Nanobody design against an ankyrin repeat protein

The target is an ankyrin repeat domain-containing protein from Helicobacter apodemus, possibly a single domain of it: MNFYENDCFDEKISKEELKVAIENRDNEFVIDFLEFNKHIGWNKSDFIELKECAENCNNKEIIEAINNSGLIE

The starting nanobody, numbered straight along its chain, is: QVQLQESGGGLVQPGGSLRLSCSASGSLSRISRLGWYRQALGKQRELVANIHFSGKINYIDSVKGRFTISRDNAKNMVYLQMNSLKPEDTAVYFCNARTSSFSPGVGGEDYWGQGTQVTVSS

This is the structural model for those sequences.
Amino acid sequence: MNFYENDCFDEKISKEELKVAIENRDNEFVIDFLEFNKHIGWNKSDFIELKECAENCNNKEIIEAINNSGLIE
Amino acid sequence: QVQLQESGGGLVQPGGSLRLSCSASGSLSRISRLGWYRQALGKQRELVANIHFSGKINYIDSVKGRFTISRDNAKNMVYLQMNSLKPEDTAVYFCNARTSSFSPGVGGEDYWGQGTQVTVSS
Repeated sequence: MNFYENDCFDEKISKEELKVAIENRDNEFVIDFLEFNKHIGWNKSDFIELKECAENCNNKEIIEAINNSGLIE
Repeated sequence: QVQLQESGGGLVQPGGSLRLSCSASGSLSRISRLGWYRQALGKQRELVANIHFSGKINYIDSVKGRFTISRDNAKNMVYLQMNSLKPEDTAVYFCNARTSSFSPGVGGEDYWGQGTQVTVSS
């Protein structure tokens, strides 16, 4: 249990919130999420869903980031 | 909403040091990036350093090796340690927080403090 507030590092950021960020082109936030330990506990299928979201809204930057991340191998 | 308040500015001789502090309050769970900008008289505001929620840190070239950005998540504080200060570092320094929106069609927002003056003069 964490008694201190931690903004963007809160593990409560949901898969649905990430999908909205992808759709909104908040790509800096999404790329930072992919690169750091806040995704620990997420599995490969979660990242495949994020990639599908990026494909559906033609977010090429995020498609490339996920492809280069090693998270869906 | 995010509220930011800077402190620690002042007058210092060349070669001196200052530590700027920024206290953050409000709705902090959606902050994606924290940073320091500066604005010299007659110039545009420019980035100095930022720290992403991932832990990634960036500095502009002119301050690399002299300035260090850090944060204390337990206290919701952001710091800028400024060493080896030069007259060209003279500016108003602003704390910045960028949020991510999770509402469809709503972009992220930047929040700013009021600024703190740093003057490097002999």

All structures and outcomes here are computed, so each shift in binding is a prediction rather than a measurement.

Round 1. What does H52→F + F102→L, in the nanobody's CDR2 and CDR3, do to the starting design?

Result: The pair is strongly favored by the calculation and becomes the baseline. F52 gives up histidine's hydrogen bonds to target E28 and D32 but still lies against both. L102 keeps target E17 while losing A21 and F29. The pose shifts, bringing binder I31, L34 and N73 against target F9. Burying this aromatic side chain may outweigh the lost bonds, though neither change can be credited alone.

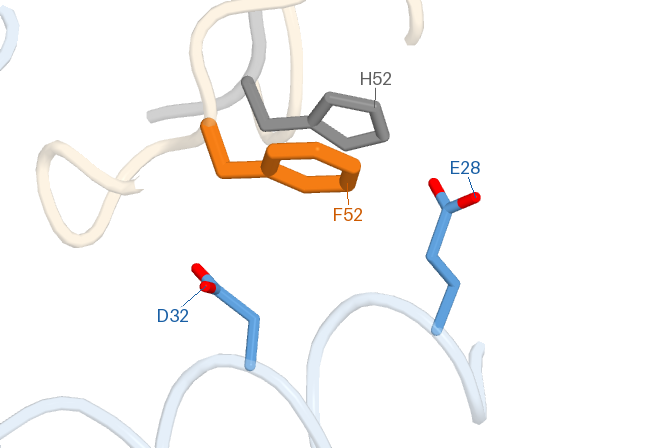
H52→F beside target E28 and D32, with the old side chain gray, the new one orange and target residues blue. In every panel, a dashed line is a polar contact in that particular model; the text follows the consensus of the predictions, so the two can differ.

Round 2. How does the new baseline respond to K56→R + S100→A, in CDR2 and CDR3?

Result: This is a much better predicted binder, and both changes are kept. R56 stays against target F36 and adds a salt bridge to D32. A100 loses serine's hydrogen bond to target D26 but remains on F29, a natural partner for a methyl group. The pose moves again, and the backbone of binder S101 bonds to target N24.

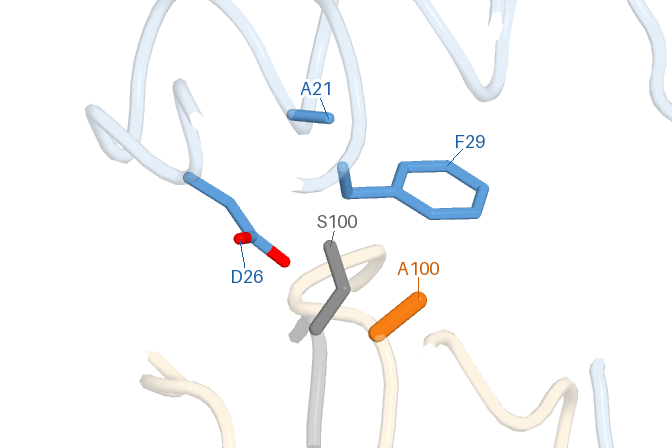
S100→A with target A21, D26 and F29.

Round 3. What follows from S27→K + R30→K + I31→Y in CDR1, together with P104→D in CDR3?

Result: The set is strongly disfavored and is dropped. The calculation cannot place this variant reliably. In the baseline, R30 bonds to the backbone of target K12 and pairs with E17, while I31 touches C8 and F9. S27 and P104 contribute little contact. Tyrosine might crowd the isoleucine's site, but four changes leave the cause open.

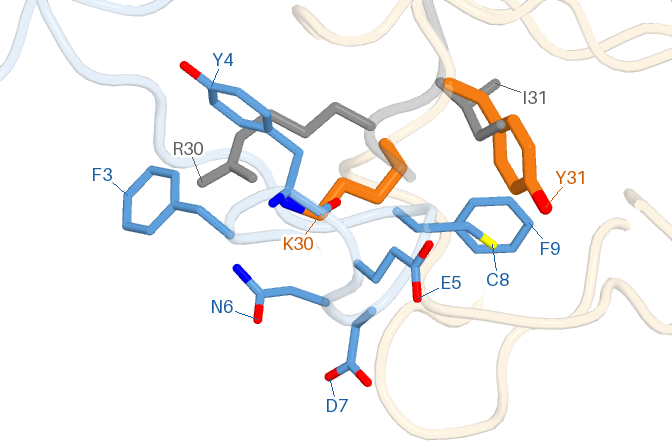
R30→K and I31→Y laid onto the earlier pose, near target F3 through F9.

Round 4. Is F52→H + F53→S, both in CDR2, helpful or harmful?

Result: It is predicted to be very harmful, so the baseline stands. No dependable pose emerges. F52 had rested against target E28 and D32, and F53 against E11, I13 and F29. Serine is probably too small and polar to cover I13 and F29, although the return to histidine may also contribute.

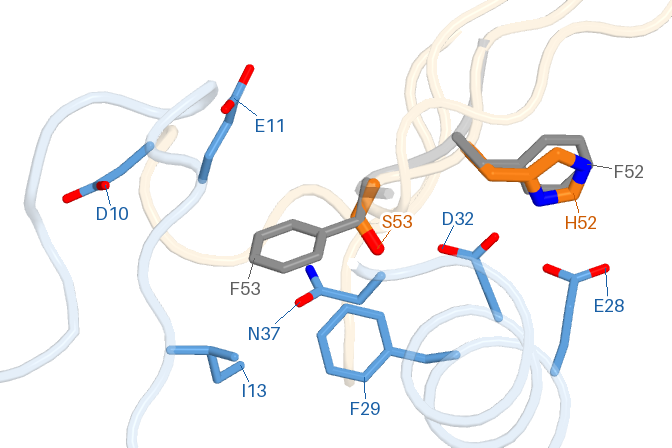
F52→H and F53→S laid onto the earlier pose, near target I13, E28, F29 and D32.

Round 5. What about F53→Q + L102→Q, in CDR2 and CDR3?

Result: The variant is a far poorer predicted binder and is discarded. Its position on the target is uncertain. Both original side chains touch target I13 and F29, so two polar amides plausibly leave this hydrophobic patch without suitable partners.

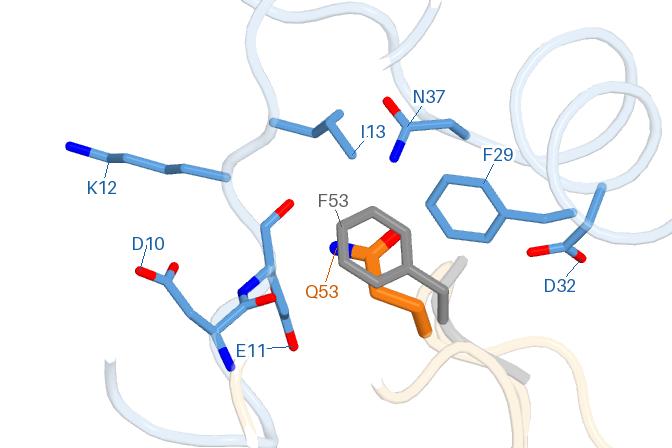
F53→Q laid onto the earlier pose, near target E11, I13 and F29.

Round 6. How does L28→T + S101→N, in CDR1 and CDR3, compare with the baseline?

Result: The calculation strongly disfavors it, and neither change is kept. T28 loses leucine's contact with target C8. S101 had bonded to target N24 and D26 through its backbone and to N24 through its hydroxyl, whereas N101 only grazes them. The pose shifts, and binder L34 and N76 leave target F9. Asparagine may be too large for the serine's place.

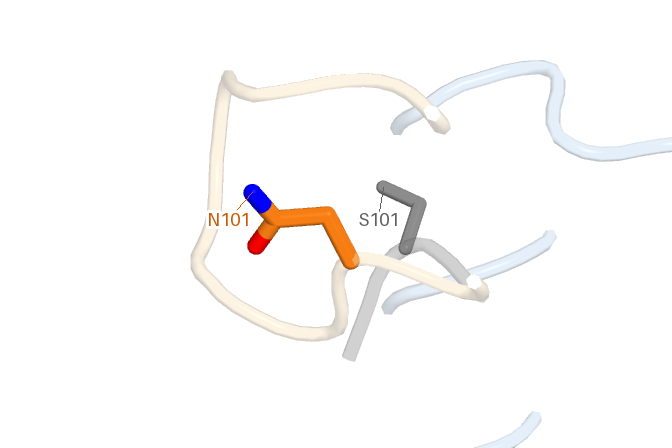
S101→N, with the old binder laid onto the new pose and no target residue close enough to draw.

Round 7. What happens with R98→K + L102→Y, both in CDR3?

Result: The pair is predicted to do substantial harm and is set aside. K98 gains a salt bridge to target D26, but Y102 merely brushes V20, where leucine had met I13, E17 and F29. Binder S101 also loses its backbone bond to target N24. The bulkier, hydroxyl-bearing ring seems a poor fit for the leucine's site.

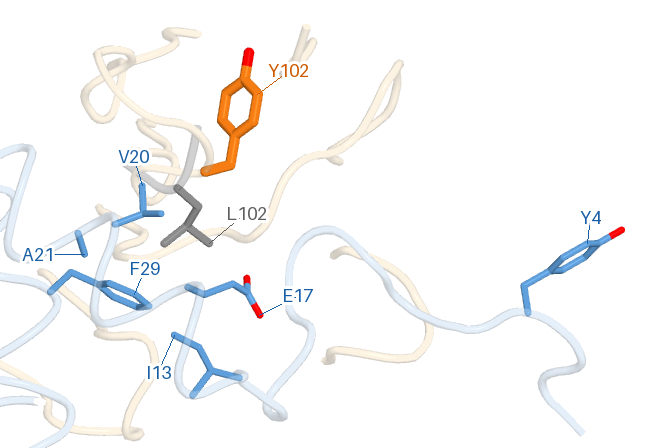
L102→Y with target I13, E17, V20, A21 and F29.

Round 8. Where does L28→I + R30→G in CDR1, with S103→I + G107→P in CDR3, leave the design?

Result: The combination is predicted to be harmless but no improvement, so the baseline stays. I28 still touches target C8. G30 gives up arginine's links to target K12 and E17 and makes a backbone bond to E11. I103 preserves the backbone bond to target N24, and P107 makes no lasting contact. Either the arginine is dispensable or the other changes offset its loss.

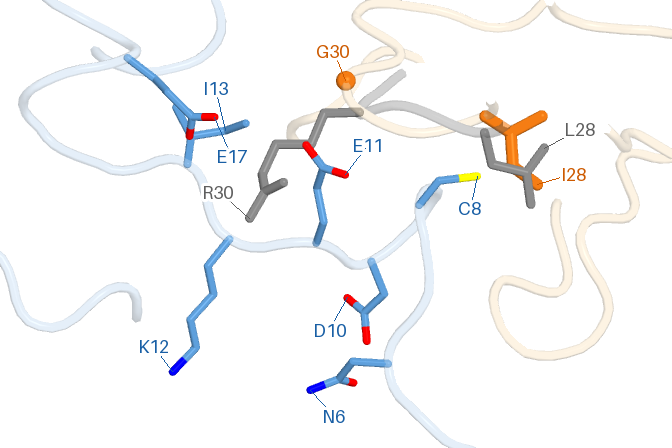
R30→G and L28→I near target C8, E11, K12 and E17.

Round 9. What is the effect of L34→I + S54→D, in CDR1 and CDR2?

Result: A far poorer predicted binder results, and it is dropped. The calculation finds no trustworthy placement. L34 had touched target F9, while S54 lay against F36 and bonded to D32 through both backbone and side chain. Aspartate there would probably repel target D32, though the branched isoleucine could matter too.

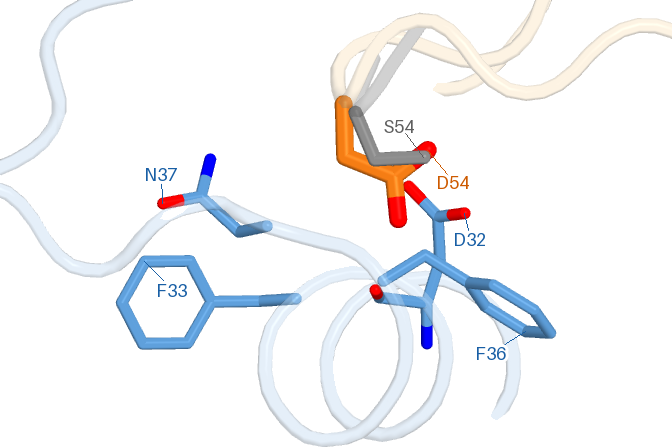
S54→D laid onto the earlier pose, near target D32 and F36.

Round 10. How does L28→Q in CDR1 fare with S103→I + G107→P + G108→A in CDR3?

Result: The set is favored by the calculation, and all four changes enter the baseline. Q28 lets go of target C8. I103 keeps the backbone bond to target N24, P107 has no stable partner, and A108 just reaches D26. Binder P104 now settles against target V20. These contacts explain little of the gain, but replacing two flexible glycines may steady the loop.

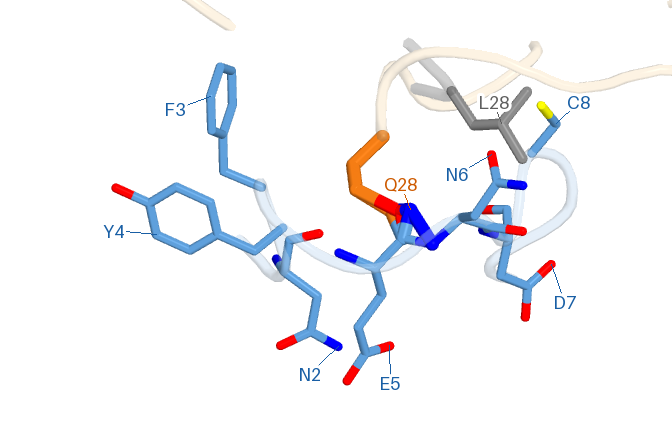
L28→Q near target N2 through C8.

Round 11. What does L34→T + G105→P, in CDR1 and CDR3, do to this baseline?

Result: Predicted binding is much poorer, and the changes are rejected. Neither L34 nor T34 holds a target contact here. G105 had made a backbone bond to target N24, whereas P105 meets N68 in a different pose. Proline lacks a backbone NH and restricts the chain, which may disrupt the loop's fit.

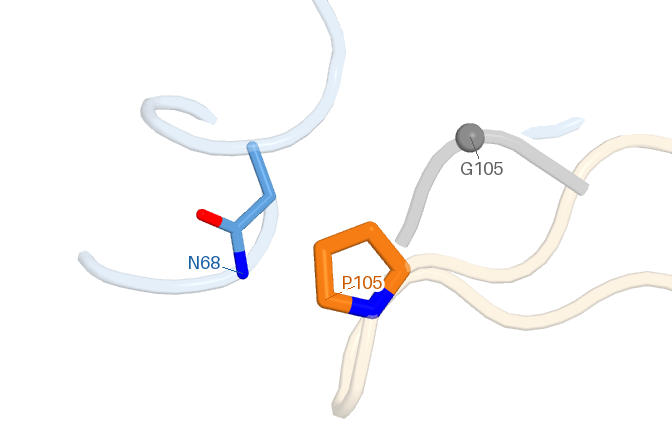
G105→P by target N68, with the old binder laid onto the new pose.

Round 12. Is S27→D + P104→A, in CDR1 and CDR3, favored or disfavored?

Result: It is heavily disfavored and goes no further. The pose becomes unreliable. S27 had no regular target partner, but P104 rested on target V20. Alanine may lose both that contact and proline's hold on the loop, while extra negative charge could also be unwelcome near this acidic target.

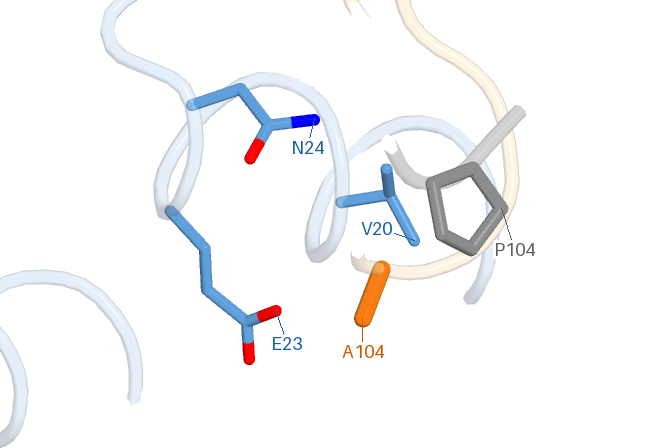
P104→A with target V20, E23 and N24.

Round 13. How do R56→K + S101→T, in CDR2 and CDR3, work out?

Result: Together they are predicted to be very harmful, leaving the baseline in place. K56 trades contact with target F36 for a salt bridge to E35. T101 bonds to target D26 and the A21 backbone but lacks serine's hydrogen bond to N24. Binder G105 also loses its bond to target N24, and F53 leaves target E11. The new bonds apparently fail to compensate.

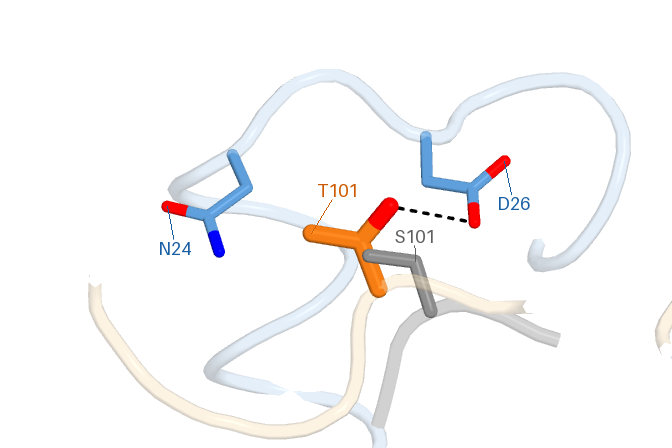
S101→T with target N24 and D26.

Round 14. What comes of S101→D + G105→Y, both in CDR3?

Result: The calculation strongly disfavors the pair, which is not kept. No convincing arrangement is found. Both original residues had bonded to target N24, and S101 also to D26. Aspartate would bring like charges together at target D26, and tyrosine may not fit where glycine did.

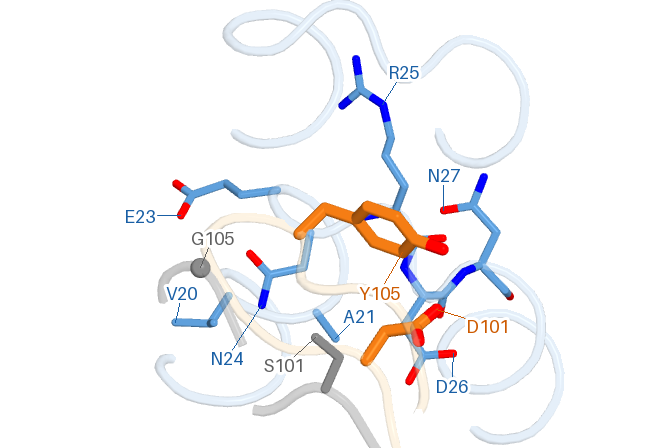
S101→D and G105→Y laid onto the earlier pose, near target N24 and D26.

Round 15. What if the changes are R30→N + V106→P, in CDR1 and CDR3?

Result: This makes a much poorer predicted binder, and the baseline holds. The variant cannot be positioned with confidence. R30 had engaged target E17 and the K12 backbone, while V106 only skimmed N24. Since round 8 tolerated losing the arginine, proline distorting CDR3 is a plausible cause, though untested alone.

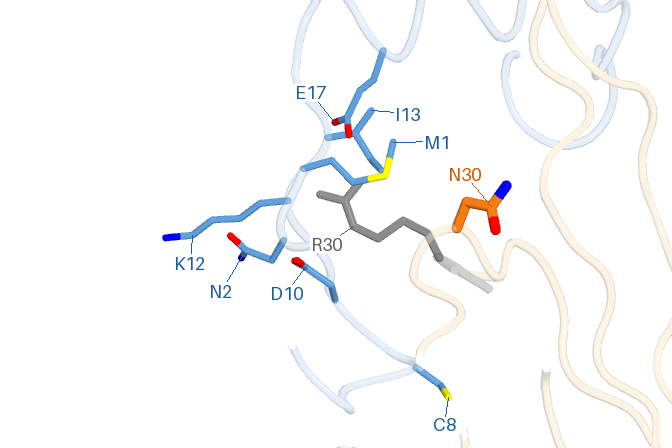
R30→N laid onto the earlier pose, near target K12, I13 and E17.

Round 16. How is G26→D + P104→Y, in CDR1 and CDR3, received?

Result: It is predicted to be severely harmful and is discarded. No reliable complex is obtained. Binder G26 had no persistent contact, and P104 sat against target V20. Aspartate, alanine and tyrosine at 104 all accompany an uncertain pose, suggesting that proline's shape matters, although each came with CDR1 changes.

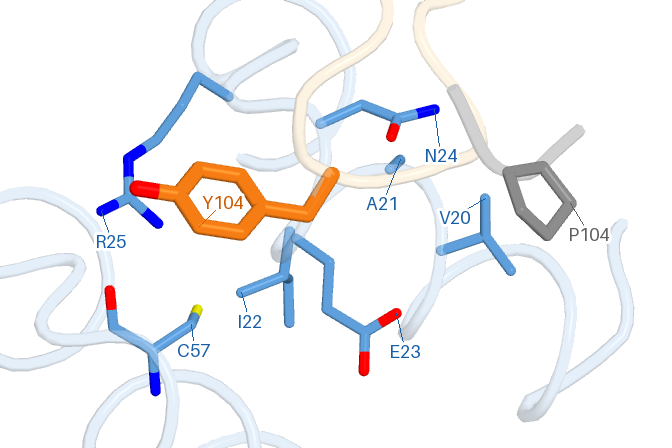
P104→Y laid onto the earlier pose, near target V20, A21 and N24.

Round 17. What is the outcome of Q28→L + S29→P in CDR1, F52→N in CDR2 and I103→S in CDR3?

Result: The variant is disfavored, so the baseline remains. Binder positions 28 and 29 make no firm contact before or after, and S103 keeps the backbone bond to target N24. N52 touches target D32 but no longer E28, which also loses its packing with binder R33. The pose shifts, and new salt bridges from binder R30 and R56 to target E11 and E35 seemingly cannot make up the difference.

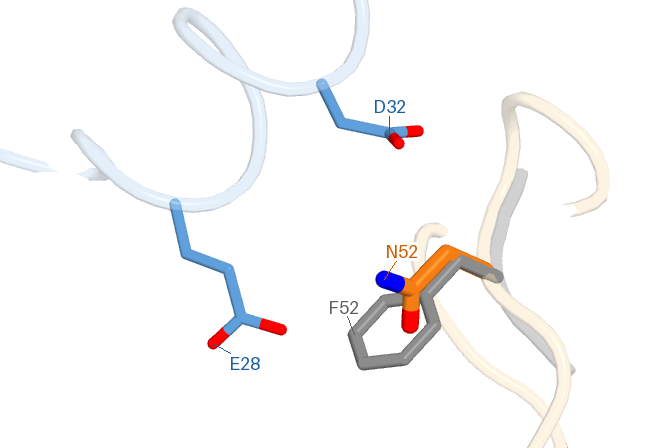
F52→N with target E28 and D32, the old binder laid onto the new pose.

The best design is the baseline from round 10, a far better predicted binder than the start, with a confidently modelled interface. It carries L28→Q + H52→F + K56→R + S100→A + F102→L + S103→I + G107→P + G108→A.

Its sequence is: QVQLQESGGGLVQPGGSLRLSCSASGSQSRISRLGWYRQALGKQRELVANIFFSGRINYIDSVKGRFTISRDNAKNMVYLQMNSLKPEDTAVYFCNARTASLIPGVPAEDYWGQGTQVTVSS

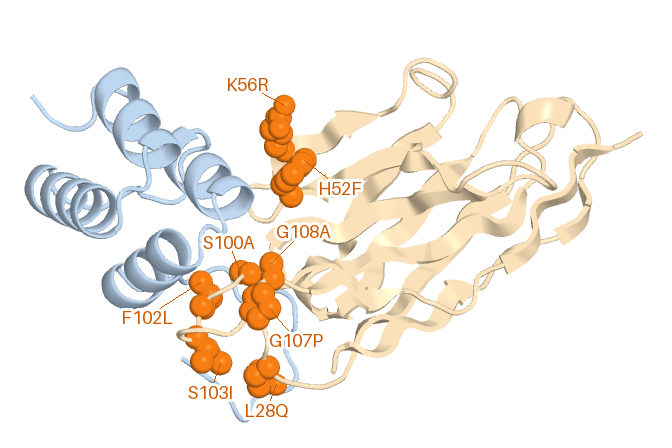
The whole final complex, with the target pale blue, the binder pale orange and side chains that differ from the start as orange spheres.

The predictions favor hydrophobic cover for target F29 and its neighbors, supplied by binder F53, A100 and L102, with F52 lying across target E28 and D32. Around that center they favor partners for the target's acids: binder R33 for E28, S54 for D32, framework R71 for E11 and, less essentially, R30 for E17. Binder R56 rests against target F36.

In CDR3, the predictions favor a small serine at 101 beside target N24 and D26, proline at 104 against V20, and glycine at 105. The backbones of binder 103 and 105 bond to target N24, and 103 accepts either serine or isoleucine.

Because changes always came in groups, the cautions are inferences. The calculations argue against polar replacements at binder 52, 53 and 102, larger side chains at 101 and 105, replacing P104, and aspartate at 54 or 101, where it would face the target's own acids.